Designing a minibinder against an Aeromonas DUF3077 protein

A cysteine lay in one of the helices of the binding site, with aliphatic side chains nearby and acidic ones on another helix. The site belonged to a DUF3077 domain-containing protein from Aeromonas, possibly represented here by just one domain, and the binder was a 94-residue miniprotein. All structures and outcomes were computed, so statements about binding reflect predicted interface quality and were never checked by experiment.

Target sequence: MPKNMDQIAELAQESSSPSFMMPVVSALCAHITYVDPSALQNGAIGTISCERAMATLLRDLKMTCDELGIDFLRMVETAKHGDATAPSPSSLH

Starting binder: MSEAERRFIALLREDLGFPEEDIRAFESIDIIKRPGGAYALFLVQMVEKTRRELAEAEAAGADEERIAELRRKIRELKRLVRKEAREVLADAAQ

Predicted complex (target, then binder):
């Protein structure tokens, strides 16, 4: 079942949920508000698809990587292998 | 100041008992542009939504378990609003 932002915010506050979920929801809210300022003003963030919000953020992260010379796909592969730390600054050239 | 920001400040003052010094600080900043600000505003909207759900459940005669769960959710959301609001203030003071 697709989850909306209000559902993942509720899930994120449960004690059984990983502690990183709350800052992720916070980042998604900030990005949604940047992309569509009216969503927050109209009280509509909670109805936005979590998957759509995540995809929108990923698109802008990819474009930011392009501007910084960071290989976005390599960063995705690093994350998939369980390395939670970002590459060192020297590897971001 | 937007309506979302007015409702956030009202919750802090009326329900969470923030001192007027903190309220004036929030009134002097652009909350949405601070780290965590949009999330804090969104959490207040979740409190308001859950309060409406509680009122509807009470009017419909929902059982005690449902009512207790909604009240627990509101309490937990308010705790989170307090935490996030204090973090926004702390960031703004730097």
């Amino acid at each position: 079942m697709p989850k909306n932002m209000d559902q993942i915010a509720e899930l994120a506050q449960e004690s059984s949920s990983p502690s990183f979920m709350m800052p992720v929801v916070s980042a998604l809210c900030a990005h949604i508000t940047y992309v569509d300022p009216s969503a927050l003003q109209n009280g509509a963030i909670g109805t936005i698809s979590c998957e759509r919000a995540m995809a929108t953020l990923l698109r802008d992260l990819k474009m930011t990587c392009d501007e910084l010379g960071i290989d976005f796909l390599r960063m995705v592969e690093t994350a998939k292998h369980g390395d939670a730390t970002a590459p060192s600054p020297s590897s971001l050239h | 100041m937007s309506e979302a920001e007015r409702r956030f400040i009202a919750l802090l003052r009326e329900d969470l008992g923030f001192p007027e010094e903190d309220i004036r600080a929030f009134e002097s900043i652009d909350i949405i542009k601070r780290p965590g600000g949009a999330y804090a505003l969104f959490l207040v909207q979740m409190v308001e939504k859950t309060r409406r759900e509680l009122a509807e459940a009470e009017a419909a005669g929902a059982d005690e378990e449902r009512i207790a769960e909604l009240r627990r959710k509101i309490r937990e959301l308010k705790r989170l609003v307090r935490k996030e609001a204090r973090e926004v203030l702390a960031d703004a003071a730097q």

In the starting model, the binder's third helix made most of the contacts, with help from a loop and the fourth helix. Each mutant was built from, and compared with, the best design so far, called the template. Replacements always refer to the binder.

1. The mutant combining I32D, A38K and Y39Q underperformed badly in silico. It could not be placed reliably on the target. Binder I32 had rested against target L40, A38 against T33, and Y39 across V25, S26 and C29. Charged or polar groups probably suited these largely nonpolar contacts poorly, though no single replacement could be blamed.

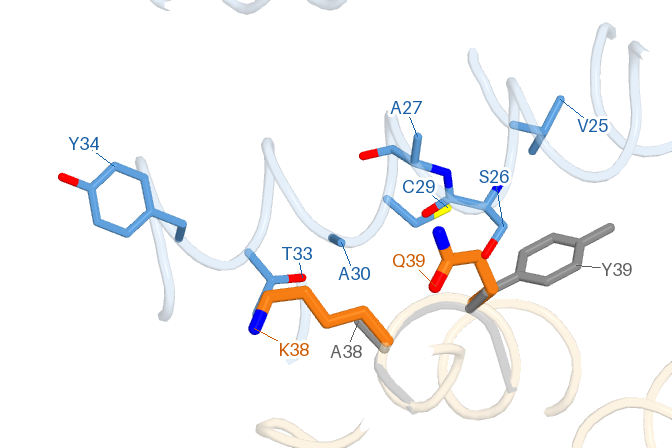
Y39Q and A38K laid onto the earlier design's pose, with old side chains in gray, new ones in orange, and target residues including V25, S26, C29 and T33 in blue. Here and below, any dashes link polar atoms that lie close in one sampled model; only those that persist from model to model count as bonds in the text.

2. K49Y was predicted to be strongly deleterious. The lysine, in helix 3, had formed a salt bridge with target D6, and the mutant had no dependable binding mode. Tyrosine cannot supply the positive charge that this aspartate appeared to need.

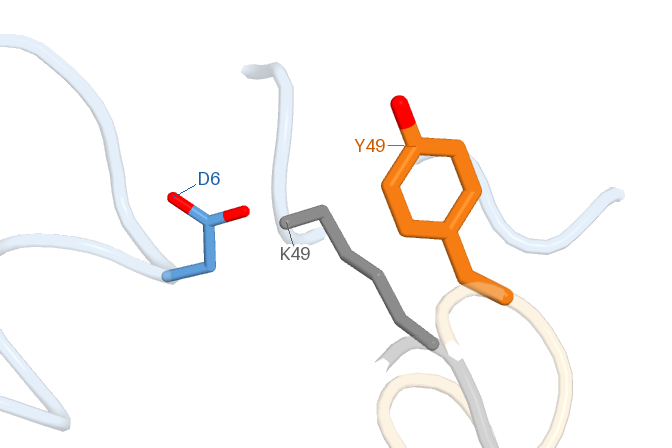
K49Y beside target D6.

3. With Q45F, the design underperformed by a wide margin in silico. The helix 3 glutamine had hydrogen-bonded to the backbone of target L40. Phenylalanine has no polar group to do the same and adds a rigid ring, either of which might explain why the model found no convincing placement.

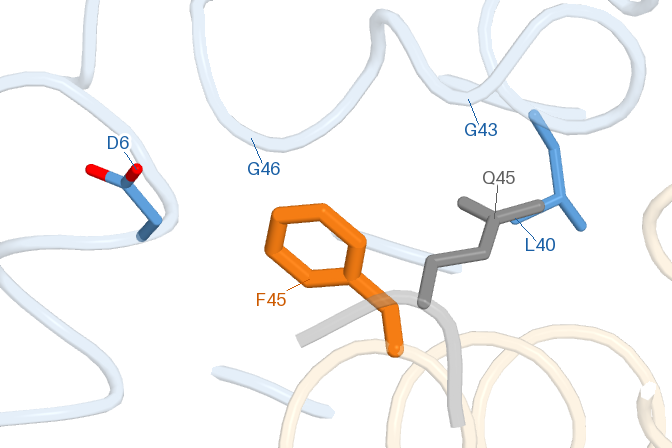
Q45F with target D6, L40, G43 and G46.

4. M46R outperformed the template in silico. In helix 3, methionine had simply lain against target D6, A9 and E10. Arginine kept contact with A9 and E10 while adding a salt bridge to D6 and a hydrogen bond to Q13. Its aliphatic stem and charged tip seemed well matched to an alanine surrounded by polar residues. This mutant became the template.

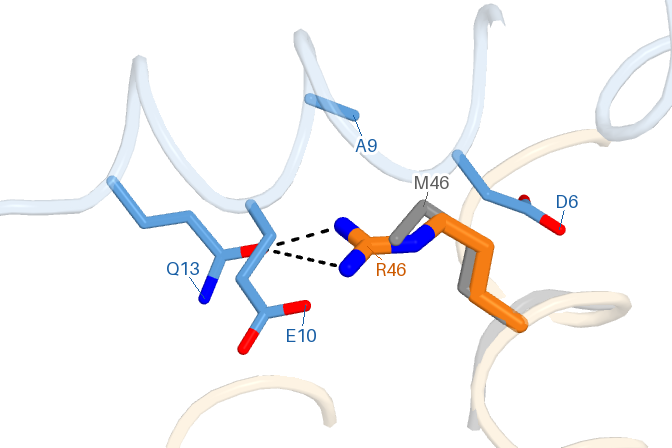
M46R among target D6, A9, E10 and Q13.

5. Y39D was predicted to be highly deleterious. The aspartate hydrogen-bonded to target S26 but no longer reached V25 or C29, which the ring had covered. Small contacts appeared elsewhere, while binder R46 lost its salt bridge to D6 and binder L80 left target M22. A hydrogen bond was apparently poor compensation for broad aromatic packing.

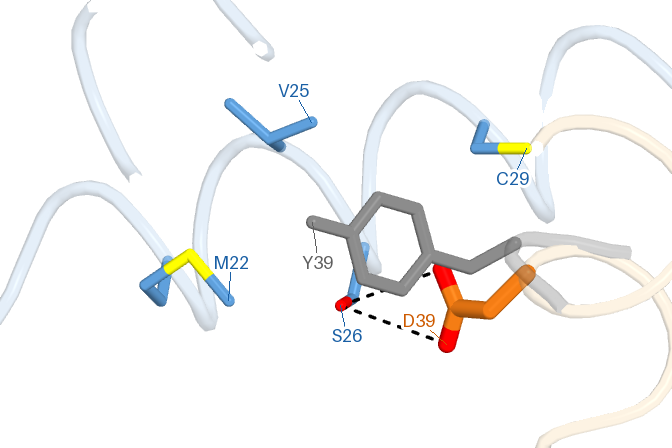
Y39D with target M22, V25, S26 and C29.

6. Together, F42H, Q45H and L80A underperformed severely in silico. No trustworthy complex emerged. Binder F42 had nestled among target M5, A9, C29, I45 and G46, Q45 had bonded to the L40 backbone, and L80, in helix 4, had touched Q13 and M22. A polar ring in that hydrophobic pocket was a plausible culprit, but the effects could not be separated.

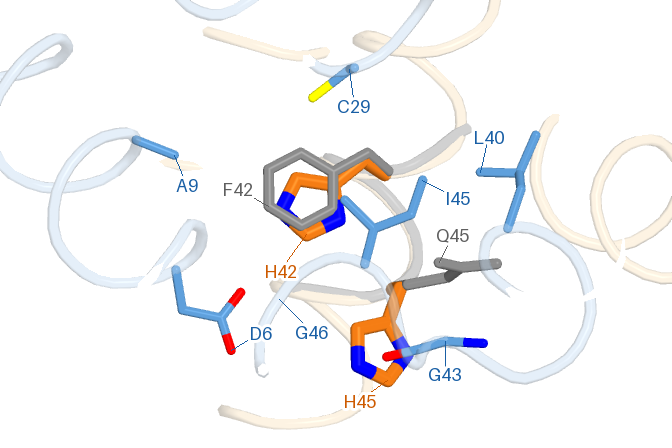
F42H and Q45H with target residues including A9, C29, L40 and I45.

7. A38M was predicted to be very deleterious. The helix 3 alanine had sat against target C29 in the template, and with methionine the binder's position became uncertain. As both side chains are nonpolar, the likelier problem was a lack of room.

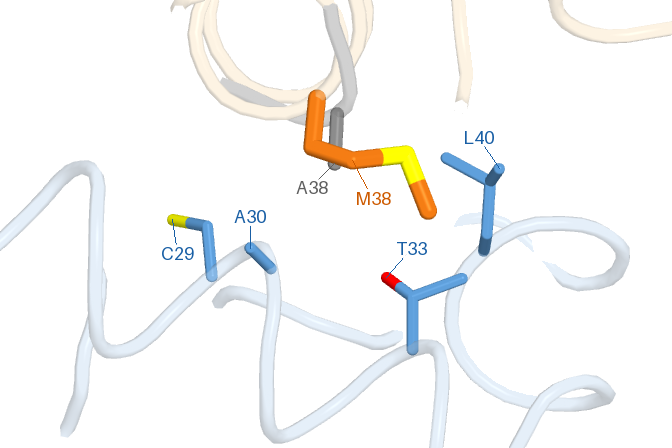
A38M facing target C29, A30, T33 and L40.

8. The combination of E3D, G36L and L80F fell far below the template in silico. Binder residue 3 lost its faint contact with target Q41, loop residue 36 still only grazed S26, and F80 met Q13 and M22 as leucine had. Binder I32 even gained a contact with T33. These modest changes did not explain so large a drop.

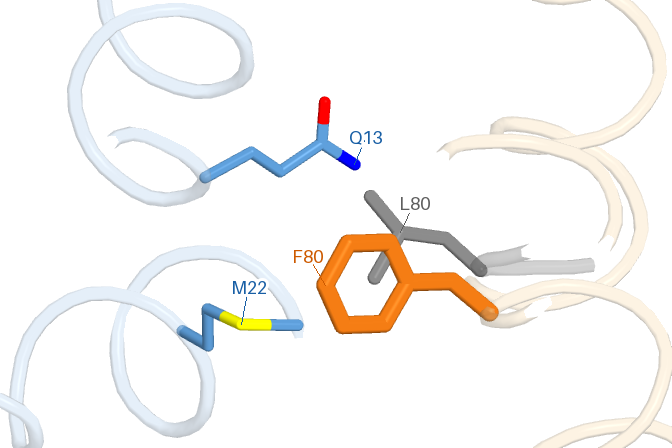
L80F beside target Q13 and M22.

9. For K49E, the prediction was strongly deleterious. Glutamate made no lasting contact with the target, so the salt bridge to D6 was gone, and binder R46 also lost its hydrogen bond to Q13. Like charges presumably repelled. Taken with K49Y, this pointed to a need for positive charge here.

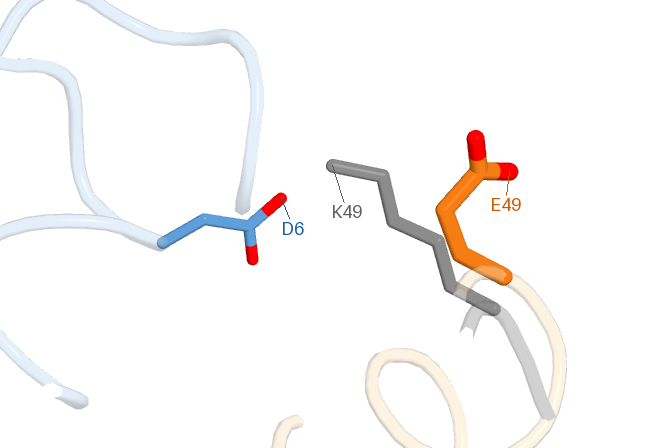
K49E beside target D6.

10. A4R markedly underperformed in silico. The helix 1 alanine had only brushed target L40 and Q41, whereas arginine leaned on L40 and hydrogen-bonded to the Q41 backbone. The sole recorded loss was the contact of binder R46 with E10, which hardly accounted for the result. Extra contacts did not guarantee a better prediction.

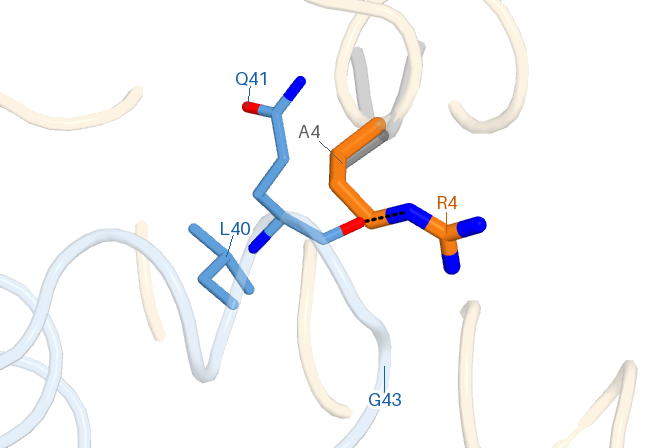
A4R with target L40, Q41 and G43.

11. Made together, S2R, A38P and L77M were predicted to be beneficial. Binder P38 spread across target C29, A30 and T33, where alanine had met only C29. Near the N-terminus, R2 traded the serine's hydrogen bond to target Q41 for packing, while binder A4 and E5 gained hydrogen bonds to Q41, that of A4 involving backbone. M77, like leucine, just skimmed Q13. Proline's compact ring may have filled the space without crowding it, although the credit belonged to the set. All three were carried into the new template.

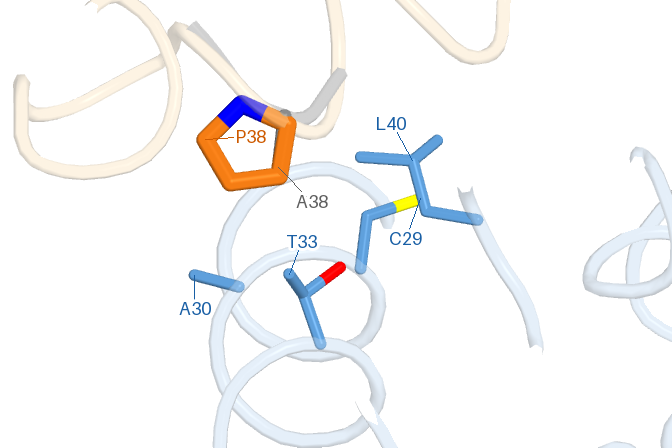
A38P against target C29, A30, T33 and L40.

12. The L11F mutant outperformed that template in silico and replaced it. Neither leucine nor phenylalanine at this helix 1 position touched the target consistently, so the contacts offered no explanation. Better packing within the binder was one possibility.

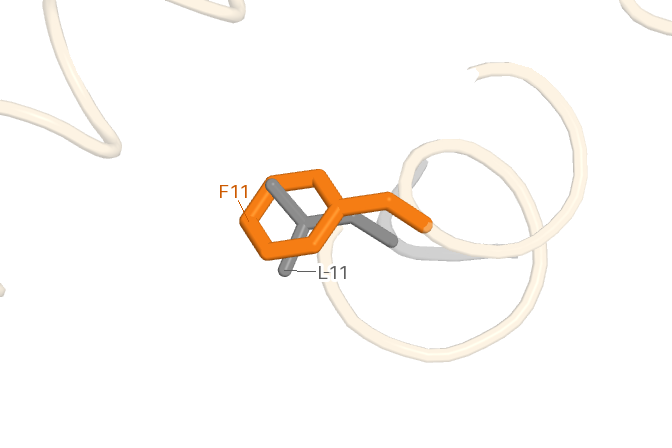
L11F, with no target residue close enough to be drawn.

13. P38W was predicted to be severely deleterious. Proline had fitted against target C29, A30 and T33, but the tryptophan mutant had no well-defined position on the target. As with methionine, and perhaps lysine, a large side chain probably kept the two helices apart.

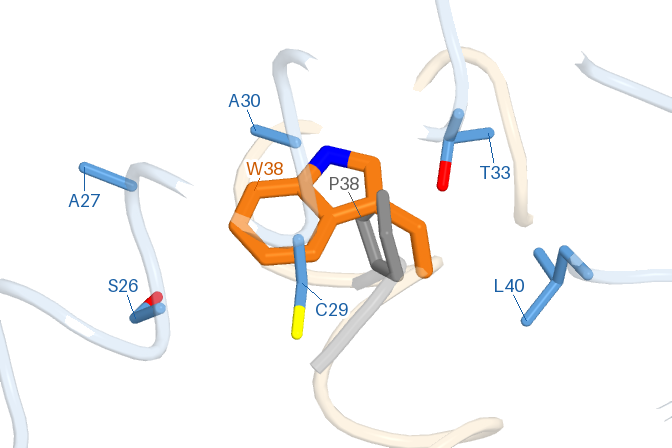
P38W with target residues including C29, A30 and T33.

14. F42I underperformed drastically in silico. Without the phenylalanine among target M5, A9, C29, I45 and G46, no reliable complex was modelled. Hydrophobicity alone seemed insufficient, since the shorter, branched isoleucine lacks the reach and flat face of the ring.

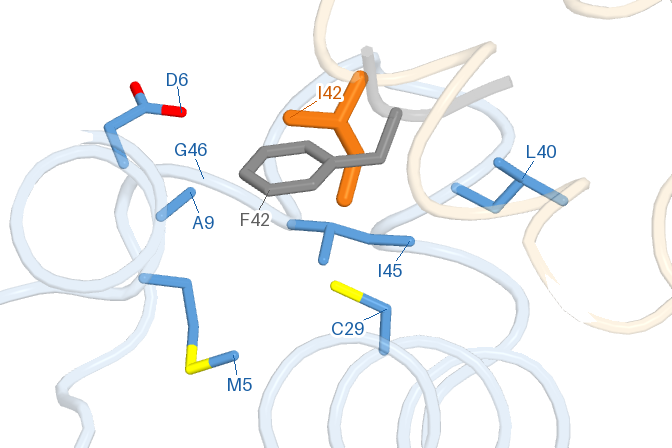
F42I with target residues including M5, A9, C29, I45 and G46.

15. L41F proved strongly deleterious in the prediction. The new ring in helix 3 still touched target L40, and binder M1 and I32 picked up contacts with P37 and L40, respectively. However, binder R2 and A4 lost their hold on Q41. The added bulk may have nudged the binder's N-terminus away.

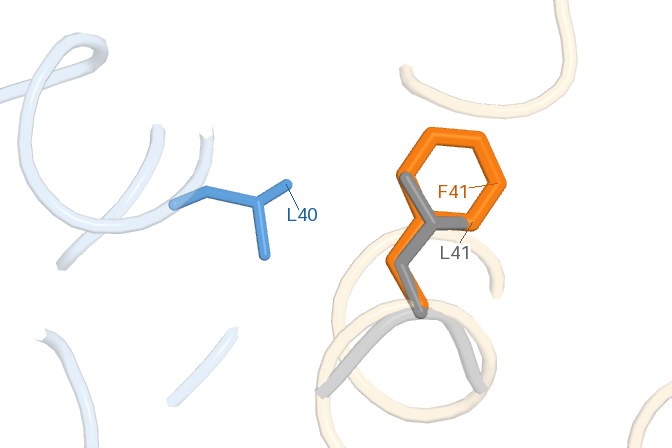
L41F beside target L40.

16. The mutant carrying E3Y, R46S and K73H underperformed in silico, though less dramatically. Binder S46 scarcely reached target D6, giving up arginine's salt bridge and its contacts with A9 and Q13. H73, in helix 4, touched E10 and hydrogen-bonded to Q13 but lacked lysine's salt bridge to E10. Y3 gained a backbone hydrogen bond with Q41, while binder F42 slipped off M5 and G46. Removing positive charge opposite the acidic helix probably outweighed the gains.

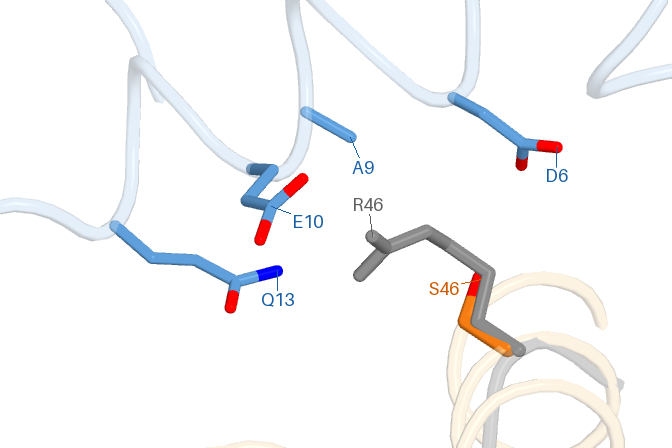
R46S with target D6, A9, E10 and Q13.

17. F42W, L43F and M77Q were jointly predicted to be highly deleterious. Binder W42 kept the phenylalanine's partners and added target V25, F43 settled against Q13, and Q77 lost a marginal contact there. Despite further gains, including a salt bridge from binder R46 to E10, Y39 left C29, R46 left A9 and L80 left M22. The larger rings may have displaced their neighbors, but no replacement was tested alone.

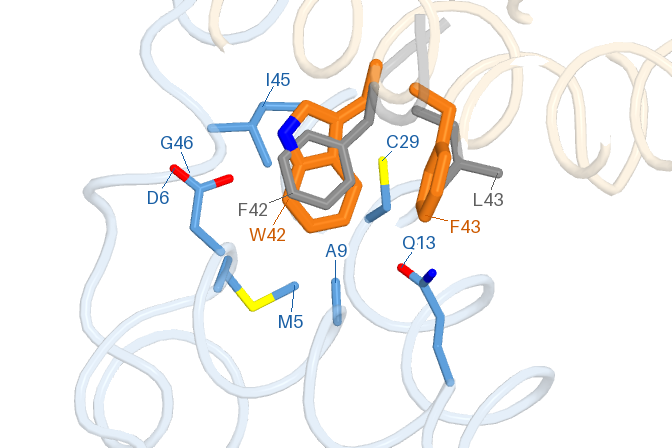
F42W and L43F with target residues including M5, A9, Q13, C29 and I45.

18. With E3S, E5N and Q45H, the mutant underperformed heavily in silico. Binder H45 preserved the hydrogen bond to the target L40 backbone and also touched G43. The shortened helix 1 residues lost their slight contacts with Q41, and binder R2 and A4 let go of it too. That detachment, also seen with L41F, may have mattered, though its cause could not be assigned to one replacement.

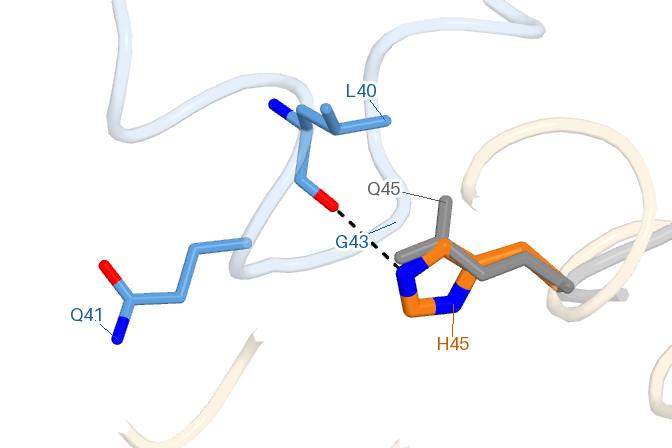
Q45H with target L40, Q41 and G43.

The best design overall was mutant 12, carrying S2R, L11F, A38P, M46R and L77M. It far outperformed the starting binder in silico, and its interface was predicted with confidence.

Final binder: MREAERRFIAFLREDLGFPEEDIRAFESIDIIKRPGGPYALFLVQRVEKTRRELAEAEAAGADEERIAELRRKIREMKRLVRKEAREVLADAAQ

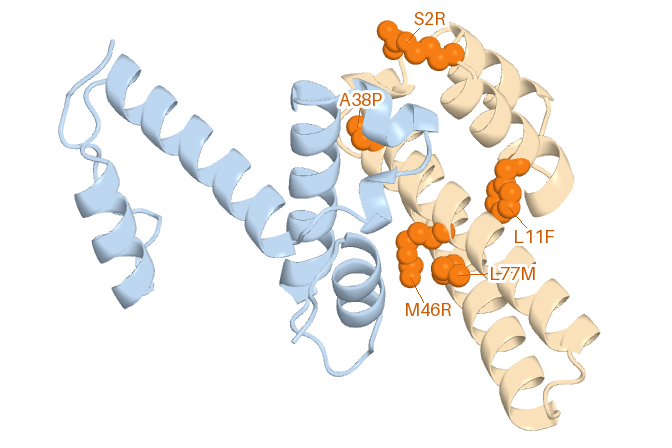
The whole final complex, with the target in pale blue, the binder in pale orange and the side chains that differ from the start as orange spheres.

The predictions favored an interface carried by binder helix 3. At its center were F42, in the pocket of target M5, A9, C29, I45 and G46, and aromatic Y39, covering V25, S26 and C29. Position 38 suited a compact residue, proline or alanine. Around target L40, the models preferred leucine at binder position 41 and a hydrogen-bonding glutamine at 45. The acidic helix called for positive partners, with binder R46 and K49 opposite D6 and K73 opposite E10. At the edges, binder R2 and A4 held target Q41 and L80 rested on Q13 and M22, while F11 helped without direct contact.

The predictions argued against bulk at binder positions 4, 38 and 41, a small polar residue at 39, and loss of the basic groups facing D6. No mutant that changed F42 or Q45 improved on its template, and new contacts generally did not pay when established ones were lost.